The target is a cupin from Marinitoga, and the binder is a nanobody (VHH).

Target sequence: MKIIKYDSLEKLSEVNFDARKLLTSKKLEIVLISLESGEVVKKHSTPFDAIFFISKGKGVVELSDEKIDVNENDMIYCDKNIEHGIINNSNDRLNVLVIKLLN

Starting nanobody: EVQLVESGGGVVQPGGSLRLSCAASGMTFSDYSMHWVRQAPGKGPEWVSSIFGPGNPTLYADSVKGRFTISRDNSKNTLYLQMNSLRPEDTALYYCARTSPFFFGGEDNLDFIDYSSQGTLVTVSS

Predicted structure:
């Protein structure tokens, strides 16, 4: 059995937003991102599929050239090599669970 | 203080091999994706290869696939590039770089490099 307590995790260094690794393994990596109003995760691509689950709040997910409004409990599946980003354009905190499928 | 110090460059004939090393200090090495980037005389930087923190996945530019192998030894805080079947076009200054722990590098993500080494020269000539 493995329990990961969020409050015991440190923020990742060298990023402008609160991101914490919940789990890293050869098969997957799980990160919780917590964005204040106006914060963004800059558009980038990855060589693996990723899942974004909106665990709190609302905002915008960028996929390639599209902007998609997202709400709490929405899920986005992002295919590998597709540029993606996250924007908290709301007045409240946005939490996104990111699951990286590393194969 | 973060330091990335590379070695292993030199002069080699076409078809030859070299192994580059990049020693990291002042950082939690296994948390970072690592990259090799090269810059030929008179040209801009060209991404060569990337490796994720645990040692996979790995990525290669089309120009080096099948000839170059990136690897890392997280117990020694060291990144490697094995270069086989070298061509004159591979002549460049080679440097290692890291991306912040959230982002994964590769050709599309070079803007997220937050630290890089000074480089070691590889010359491939007859």
């Amino acid at each position: 059995m493995k329990i990961i307590k969020y409050d015991s995790l440190e923020k990742l260094s060298e990023v402008n937003f609160d991101a914490r690794k919940l789990l890293t393994s050869k098969k997957l990596e799980i990160v919780l991102i917590s964005l204040e109003s106006g914060e963004v995760v800059k558009k980038h691509s990855t060589p693996f599929d990723a899942i974004f689950f909106i665990s709190k709040g609302k905002g915008v997910v960028e996929l390639s050239d599209e902007k998609i409004d997202v709400n709490e409990n929405d899920m986005i599946y992002c295919d590998k090599n597709i540029e993606h980003g996250i924007i908290n354009n709301s007045n409240d905190r946005l939490n996104v669970l990111v699951i990286k499928l590393l194969n | 203080e973060v330091q990335l110090v590379e070695s292993g460059g030199g002069v080699v004939q076409p078809g030859g091999s070299l192994r580059l090393s990049c020693a990291a200090s002042g950082m939690t090495f296994s948390d970072y994706s690592m990259h090799w980037v090269r810059q030929a005389p008179g040209k801009g930087p060209e991404w060569v290869s990337s490796i994720f923190g645990p040692g996979n996945p790995t990525l290669y530019a089309d120009s080096v696939k099948g000839r170059f192998t990136i690897s890392r030894d997280n117990s020694k805080n060291t990144l490697y590039l094995q270069m086989n079947s070298l061509r004159p076009e591979d002549t460049a200054l080679y440097y290692c770089a890291r991306t912040s722990p959230f982002f994964f590098g590769g050709e599309d993500n070079l803007d997220f490099i937050d630290y890089s080494s000074q480089g070691t020269l590889v010359t491939v000539s007859s």

The site on the cupin spans strand residues, including T24, E29, V31, I33 and K100, and loops around L12–F17, S25–K26, K42–F48 and L102–N103. Numbering runs sequentially along each chain, with no antibody scheme. All structures and binding outcomes here are computed, not measured. Each variant is a nanobody mutation made on the baseline, the best design so far.

## Variant 1: P57->V

The P57->V variant, in CDR2, shows poorer predicted binding and is dropped. Valine removes proline's backbone constraint, which may matter for loop shape, but neither design has a reliable docked pose to explain the result.

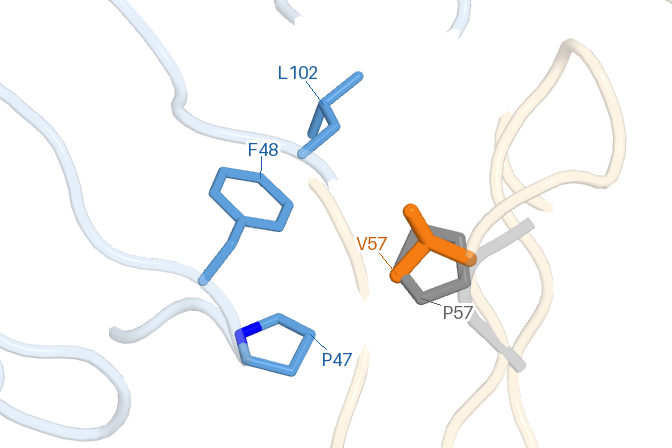
P57->V near target P47, F48 and L102, with the old side chain gray, the new one orange and target residues blue. Each close-up shows one of several predicted models, with close polar atoms joined by dashes; the text goes by what most predictions agree on, which may be fewer bonds.

## Variant 2: F112->G

Should F112->G be adopted in CDR3, the target is expected to be held more weakly. Glycine removes an aromatic ring and adds flexibility, but with both poses uncertain, the cause stays open. F112 is kept.

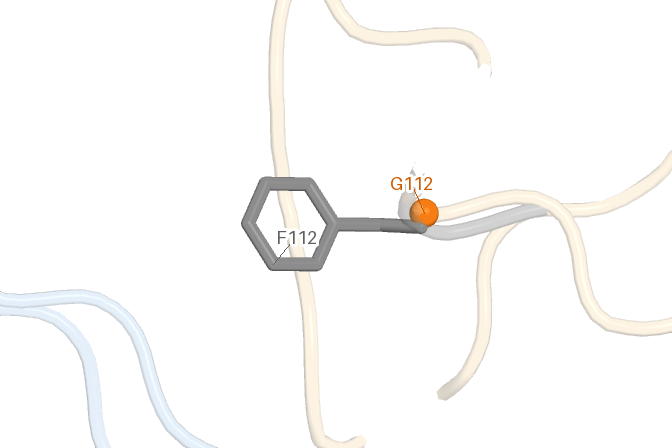
F112->G, with the old binder laid onto the new pose and no target residue near enough to draw.

## Variant 3: F52->Y

With F52->Y in CDR2, the modelled binder appears to bind more tightly. A credible pose emerges, in which Y52 lies against target E29, F48 and L102 and hydrogen bonds to target E29 and K100. The added hydroxyl probably anchors the ring at this charged pair. This variant becomes the baseline.

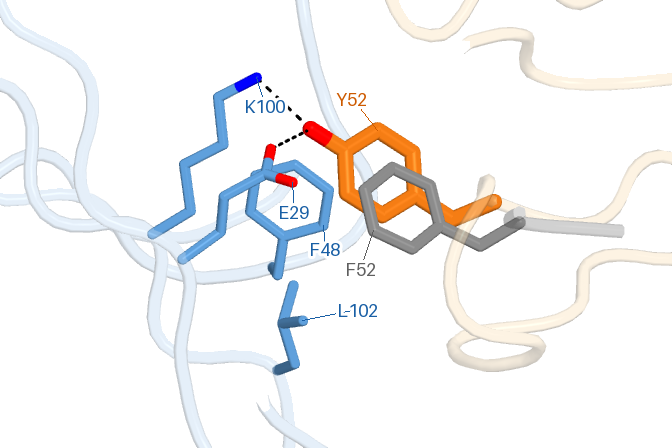
F52->Y with target E29, F48, K100 and L102.

## Variant 4: Y52->Q

When Y52->Q is present, the binder's hold is predicted to loosen sharply, and the pose becomes uncertain again. Glutamine can hydrogen bond but has no ring to lay against target F48 and L102. Together with the phenylalanine result, this suggests that both ring and hydroxyl matter. Y52 stays.

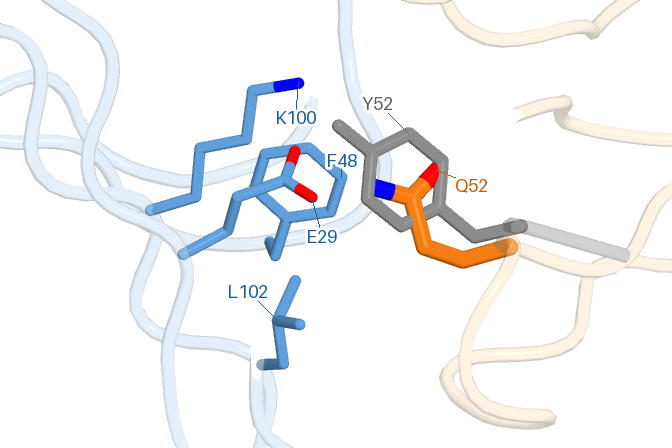
Y52->Q with target E29, F48, K100 and L102.

## Variant 5: L59->I

Compared with the baseline, the L59->I variant binds tighter in the prediction. L59, just past the CDR2 loop, has no consistent partner, whereas isoleucine rests against target P47. Binder F104 also gains contact with target T46. Branching nearer the backbone may fit the proline ring better. I59 is carried forward with Y52.

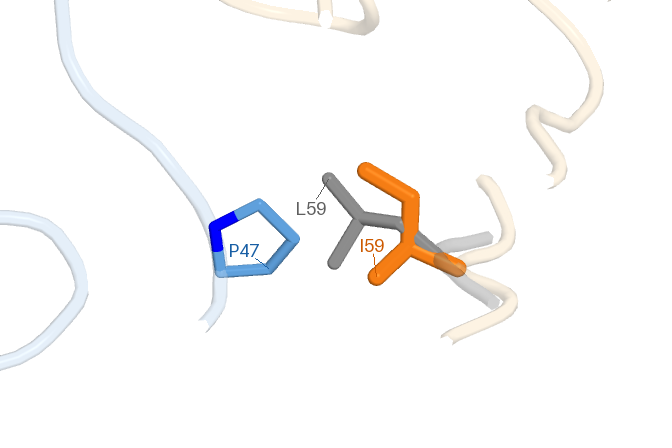
L59->I with target P47.

## Variant 6: F102->W

Next is F102->W in CDR3, and predicted affinity worsens. Binder F102 sits in a largely hydrophobic pocket of target F17, V31, I33, V41, V98 and K100, with a backbone hydrogen bond to K100. Tryptophan keeps all this and adds packing and a hydrogen bond with target H44, so the contacts do not explain the loss. F102 stays.

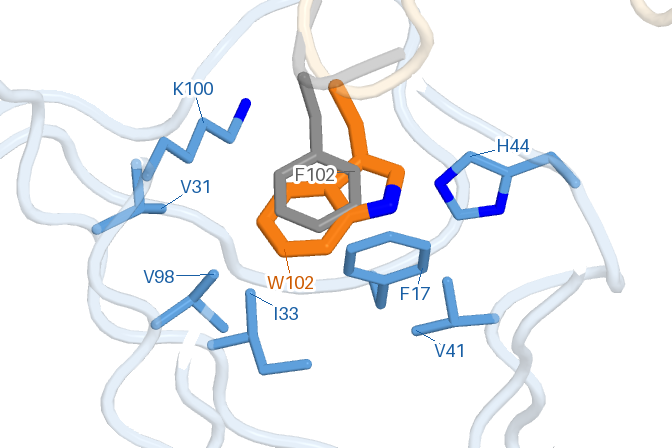
F102->W with target F17, V31, I33, V41, H44, V98 and K100.

## Variant 7: F112->Q

The F112->Q variant shows poorer computed binding. The phenyl ring lies against target K42 and H44, while glutamine only grazes K42. Binder F102 also trades target V98 for H44. A ring probably covers the lysine chain and histidine better than a flexible amide does, and F112 is retained.

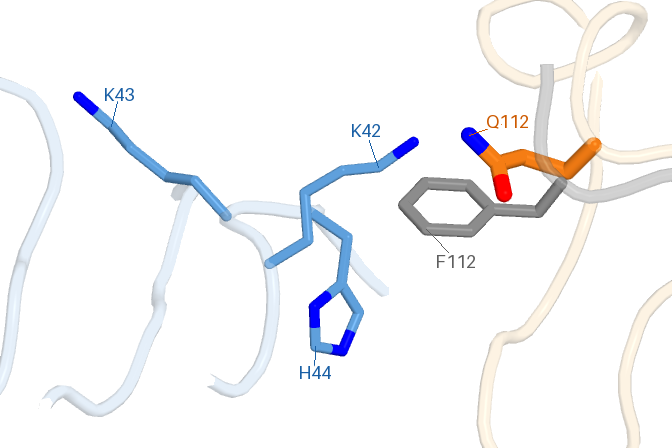
F112->Q with target K42, K43 and H44.

## Variant 8: N56->D

Should N56->D be adopted in CDR2, the predicted hold will be weaker. N56 hydrogen bonds to the target backbone at K26 and L102, whereas aspartate touches and hydrogen bonds to target N103. Binder F102 and F104 also lose target V98 and T46, respectively. The likely cause is that aspartate cannot donate hydrogen bonds to backbone carbonyls. N56 stays.

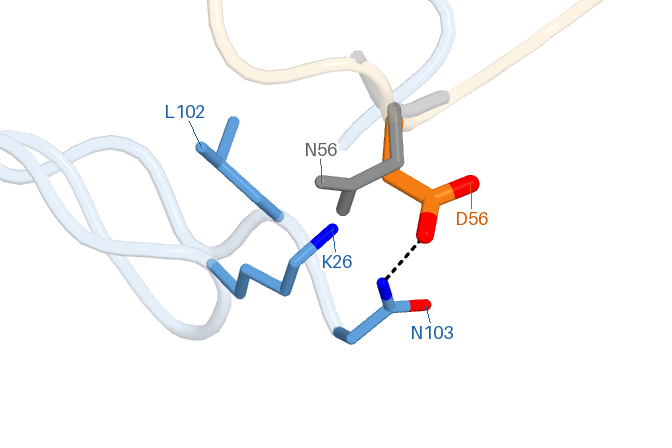
N56->D with target K26, L102 and N103.

## Variant 9: P54->S

With P54->S in CDR2, the modelled binder appears to bind about as tightly. Proline rests on target T24 and L102, which serine only brushes, so that packing seems to contribute little. The baseline keeps P54.

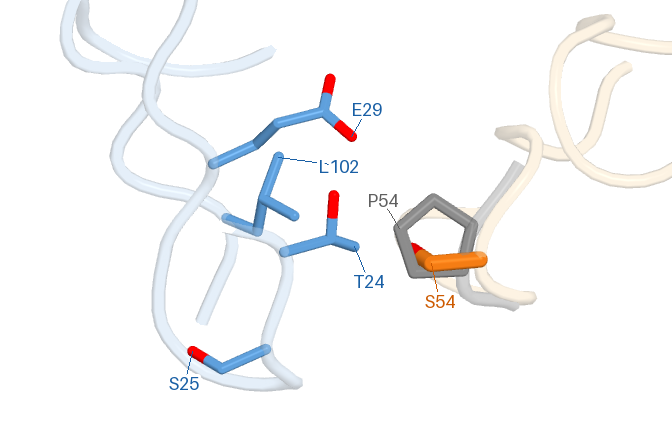
P54->S with target T24, S25, E29 and L102.

## Variant 10: N109->L

With N109->L present in CDR3, the hold is expected to loosen greatly. N109 hydrogen bonds to the backbone of target S45. Leucine is similar in size but its side chain cannot make that bond, and the variant has no dependable pose. N109 is kept.

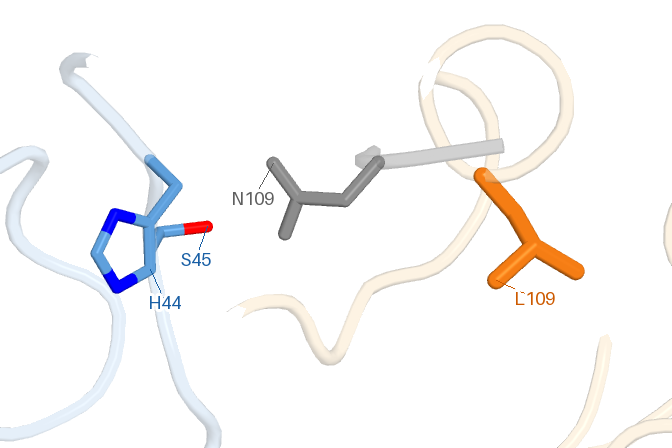
N109->L with target H44 and S45.

## Variant 11: P54->K

Against the baseline, the P54->K variant is predicted to bind more weakly. Lysine keeps target T24 but loses L102, and binder F102 and F104 lose target V98 and T46, although binder R98 gains a salt bridge to target E14. A long, charged side chain may sit badly here and shift the binder. The mutation is dropped.

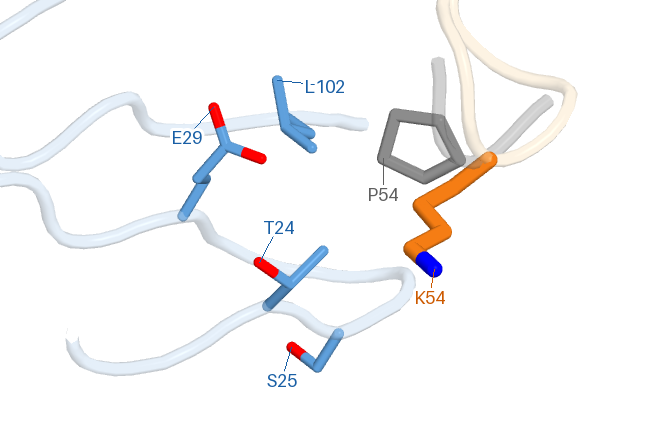
P54->K with target T24, S25, E29 and L102.

## Variant 12: P54->V

Next is P54->V, and predicted affinity improves. Proline's packing against target T24 and L102 gives way to a hydrogen bond from the V54 backbone to target K26. Freeing the backbone is unlikely to be the whole reason, since serine and lysine also do that, so valine's compact, nonpolar shape may help. V54 joins the baseline.

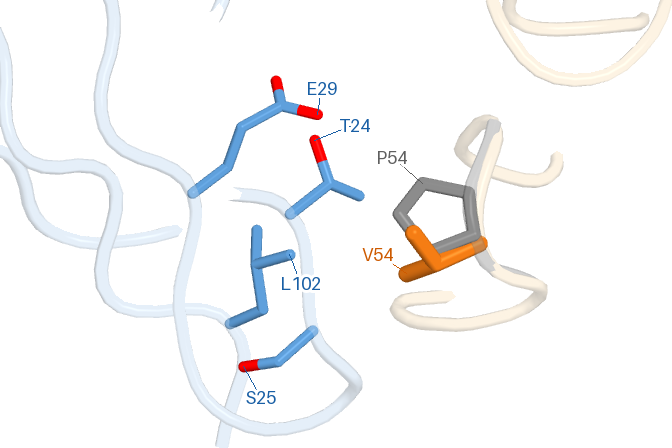
P54->V with target T24, S25, E29 and L102.

## Variant 13: P101->H

The P101->H variant, in CDR3, shows far poorer predicted binding. Proline lies along target L12, S13, E14 and V15, while histidine contacts only L12 and K21. Binder Y32 gains target E14, but binder F102 loses its backbone bond to target K100, and binder Y52 and F103 lose packing against target E29 and F17. Proline probably shapes the loop so that its neighbors seat properly, and it stays.

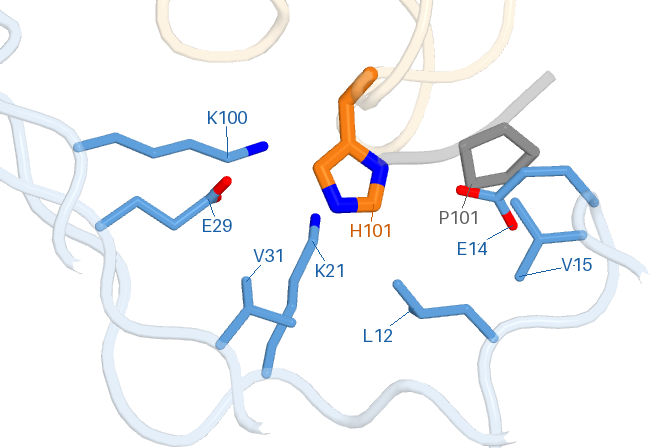
P101->H with target L12, E14, V15, K21, E29, V31 and K100.

## Variant 14: N109->V

Should N109->V be adopted, the target is expected to be held far more weakly. In this baseline N109 hydrogen bonds to both backbone and side chain of target S45, whereas valine finds no lasting contact. Binder P101 and F104 lose target E14 and T46, and binder D108 nears the like-charged target E83, though binder R98 gains a salt bridge to target E14. Both nonpolar replacements fare badly, suggesting that N109 is a polar anchor. It is kept.

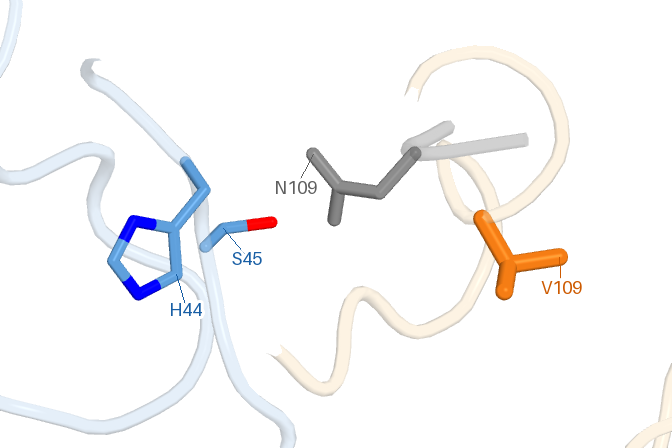
N109->V with target H44 and S45.

## Variant 15: Y32->H

With Y32->H in CDR1, the modelled binder appears to bind more tightly. Tyrosine only skims target S13 and E14, and histidine only E14, but binder R98 gains a salt bridge to E14. The smaller ring may leave room for that pairing, although the same bridge also appears in weaker variants and so guarantees nothing. H32 is carried forward.

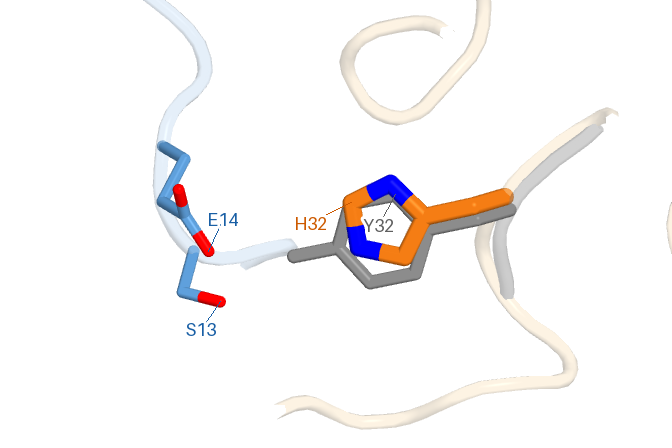
Y32->H with target S13 and E14.

## Variant 16: V54->H

When V54->H is present, the predicted hold loosens sharply. In the current baseline, valine makes only glancing contact with target T24, S25, K26 and L102. Histidine presses against the first three and hydrogen bonds to the S25 backbone. These gains do not explain the loss, but the lysine result also hints that large side chains fit poorly here. V54 stays.

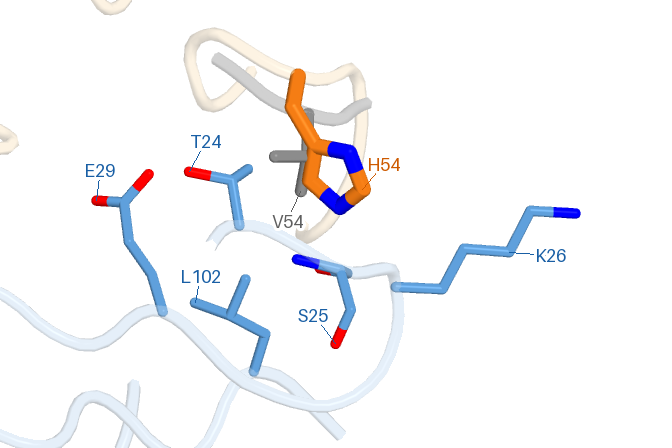
V54->H with target T24, S25, K26, E29 and L102.

## Variant 17: N56->D

Against a baseline that now includes V54 and H32, the N56->D variant is again predicted to bind more weakly. The hydrogen bonds to the target backbone at K26 and L102 disappear, and aspartate merely brushes target L102 and N103. This supports the need for an amide donor, and N56 stays.

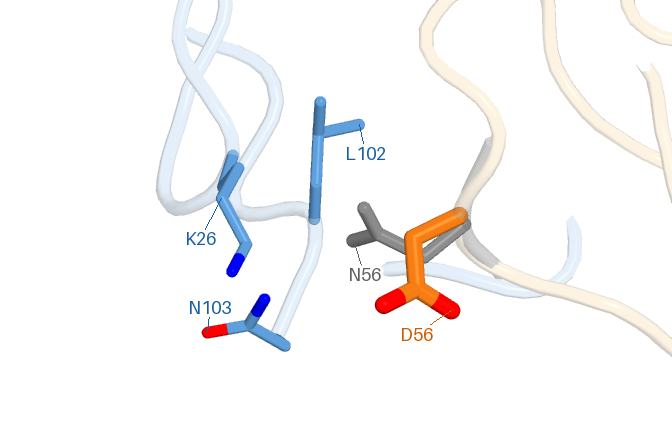
N56->D with target K26, L102 and N103.

## The best design

The best design is variant 15, which carries Y32->H + F52->Y + P54->V + L59->I. It is predicted to bind far better than the start, with moderate confidence in the modelled interface.

Final sequence: EVQLVESGGGVVQPGGSLRLSCAASGMTFSDHSMHWVRQAPGKGPEWVSSIYGVGNPTIYADSVKGRFTISRDNSKNTLYLQMNSLRPEDTALYYCARTSPFFFGGEDNLDFIDYSSQGTLVTVSS

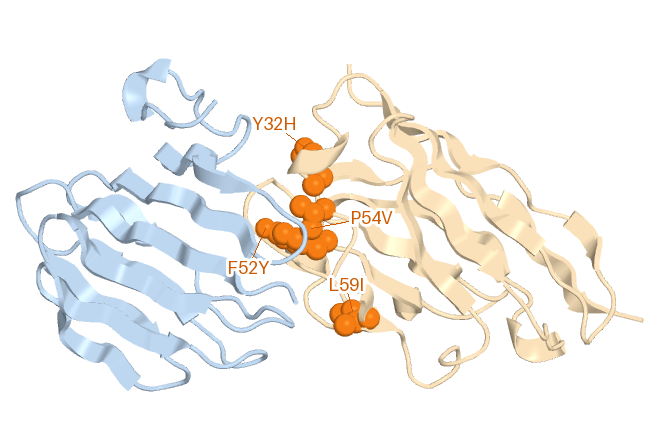
The final complex, with the target pale blue, the binder pale orange and side chains that differ from the start as orange spheres.

## What this target wants

In CDR3, the predictions favor proline at 101 against the target's L12–V15 loop, phenylalanine at 102 in the hydrophobic pocket, asparagine at 109 near target S45, and an aromatic ring at 112 over target K42 and H44. Binder F103 and F104 add packing, and binder D31 and R98 form salt bridges with target K21 and E14, though these positions are not varied.

In and beside CDR2, they favor tyrosine at 52 to bond with target E29 and K100, compact valine at 54, asparagine at 56 for the target backbone, and proline at 57 and isoleucine at 59 against target F48 and P47. In CDR1, histidine is preferred to tyrosine at 32.

The predictions disfavor losing the ring or hydroxyl at 52, large side chains at 54, aspartate at 56, histidine at 101, tryptophan at 102, nonpolar residues at 109 and losing the ring at 112.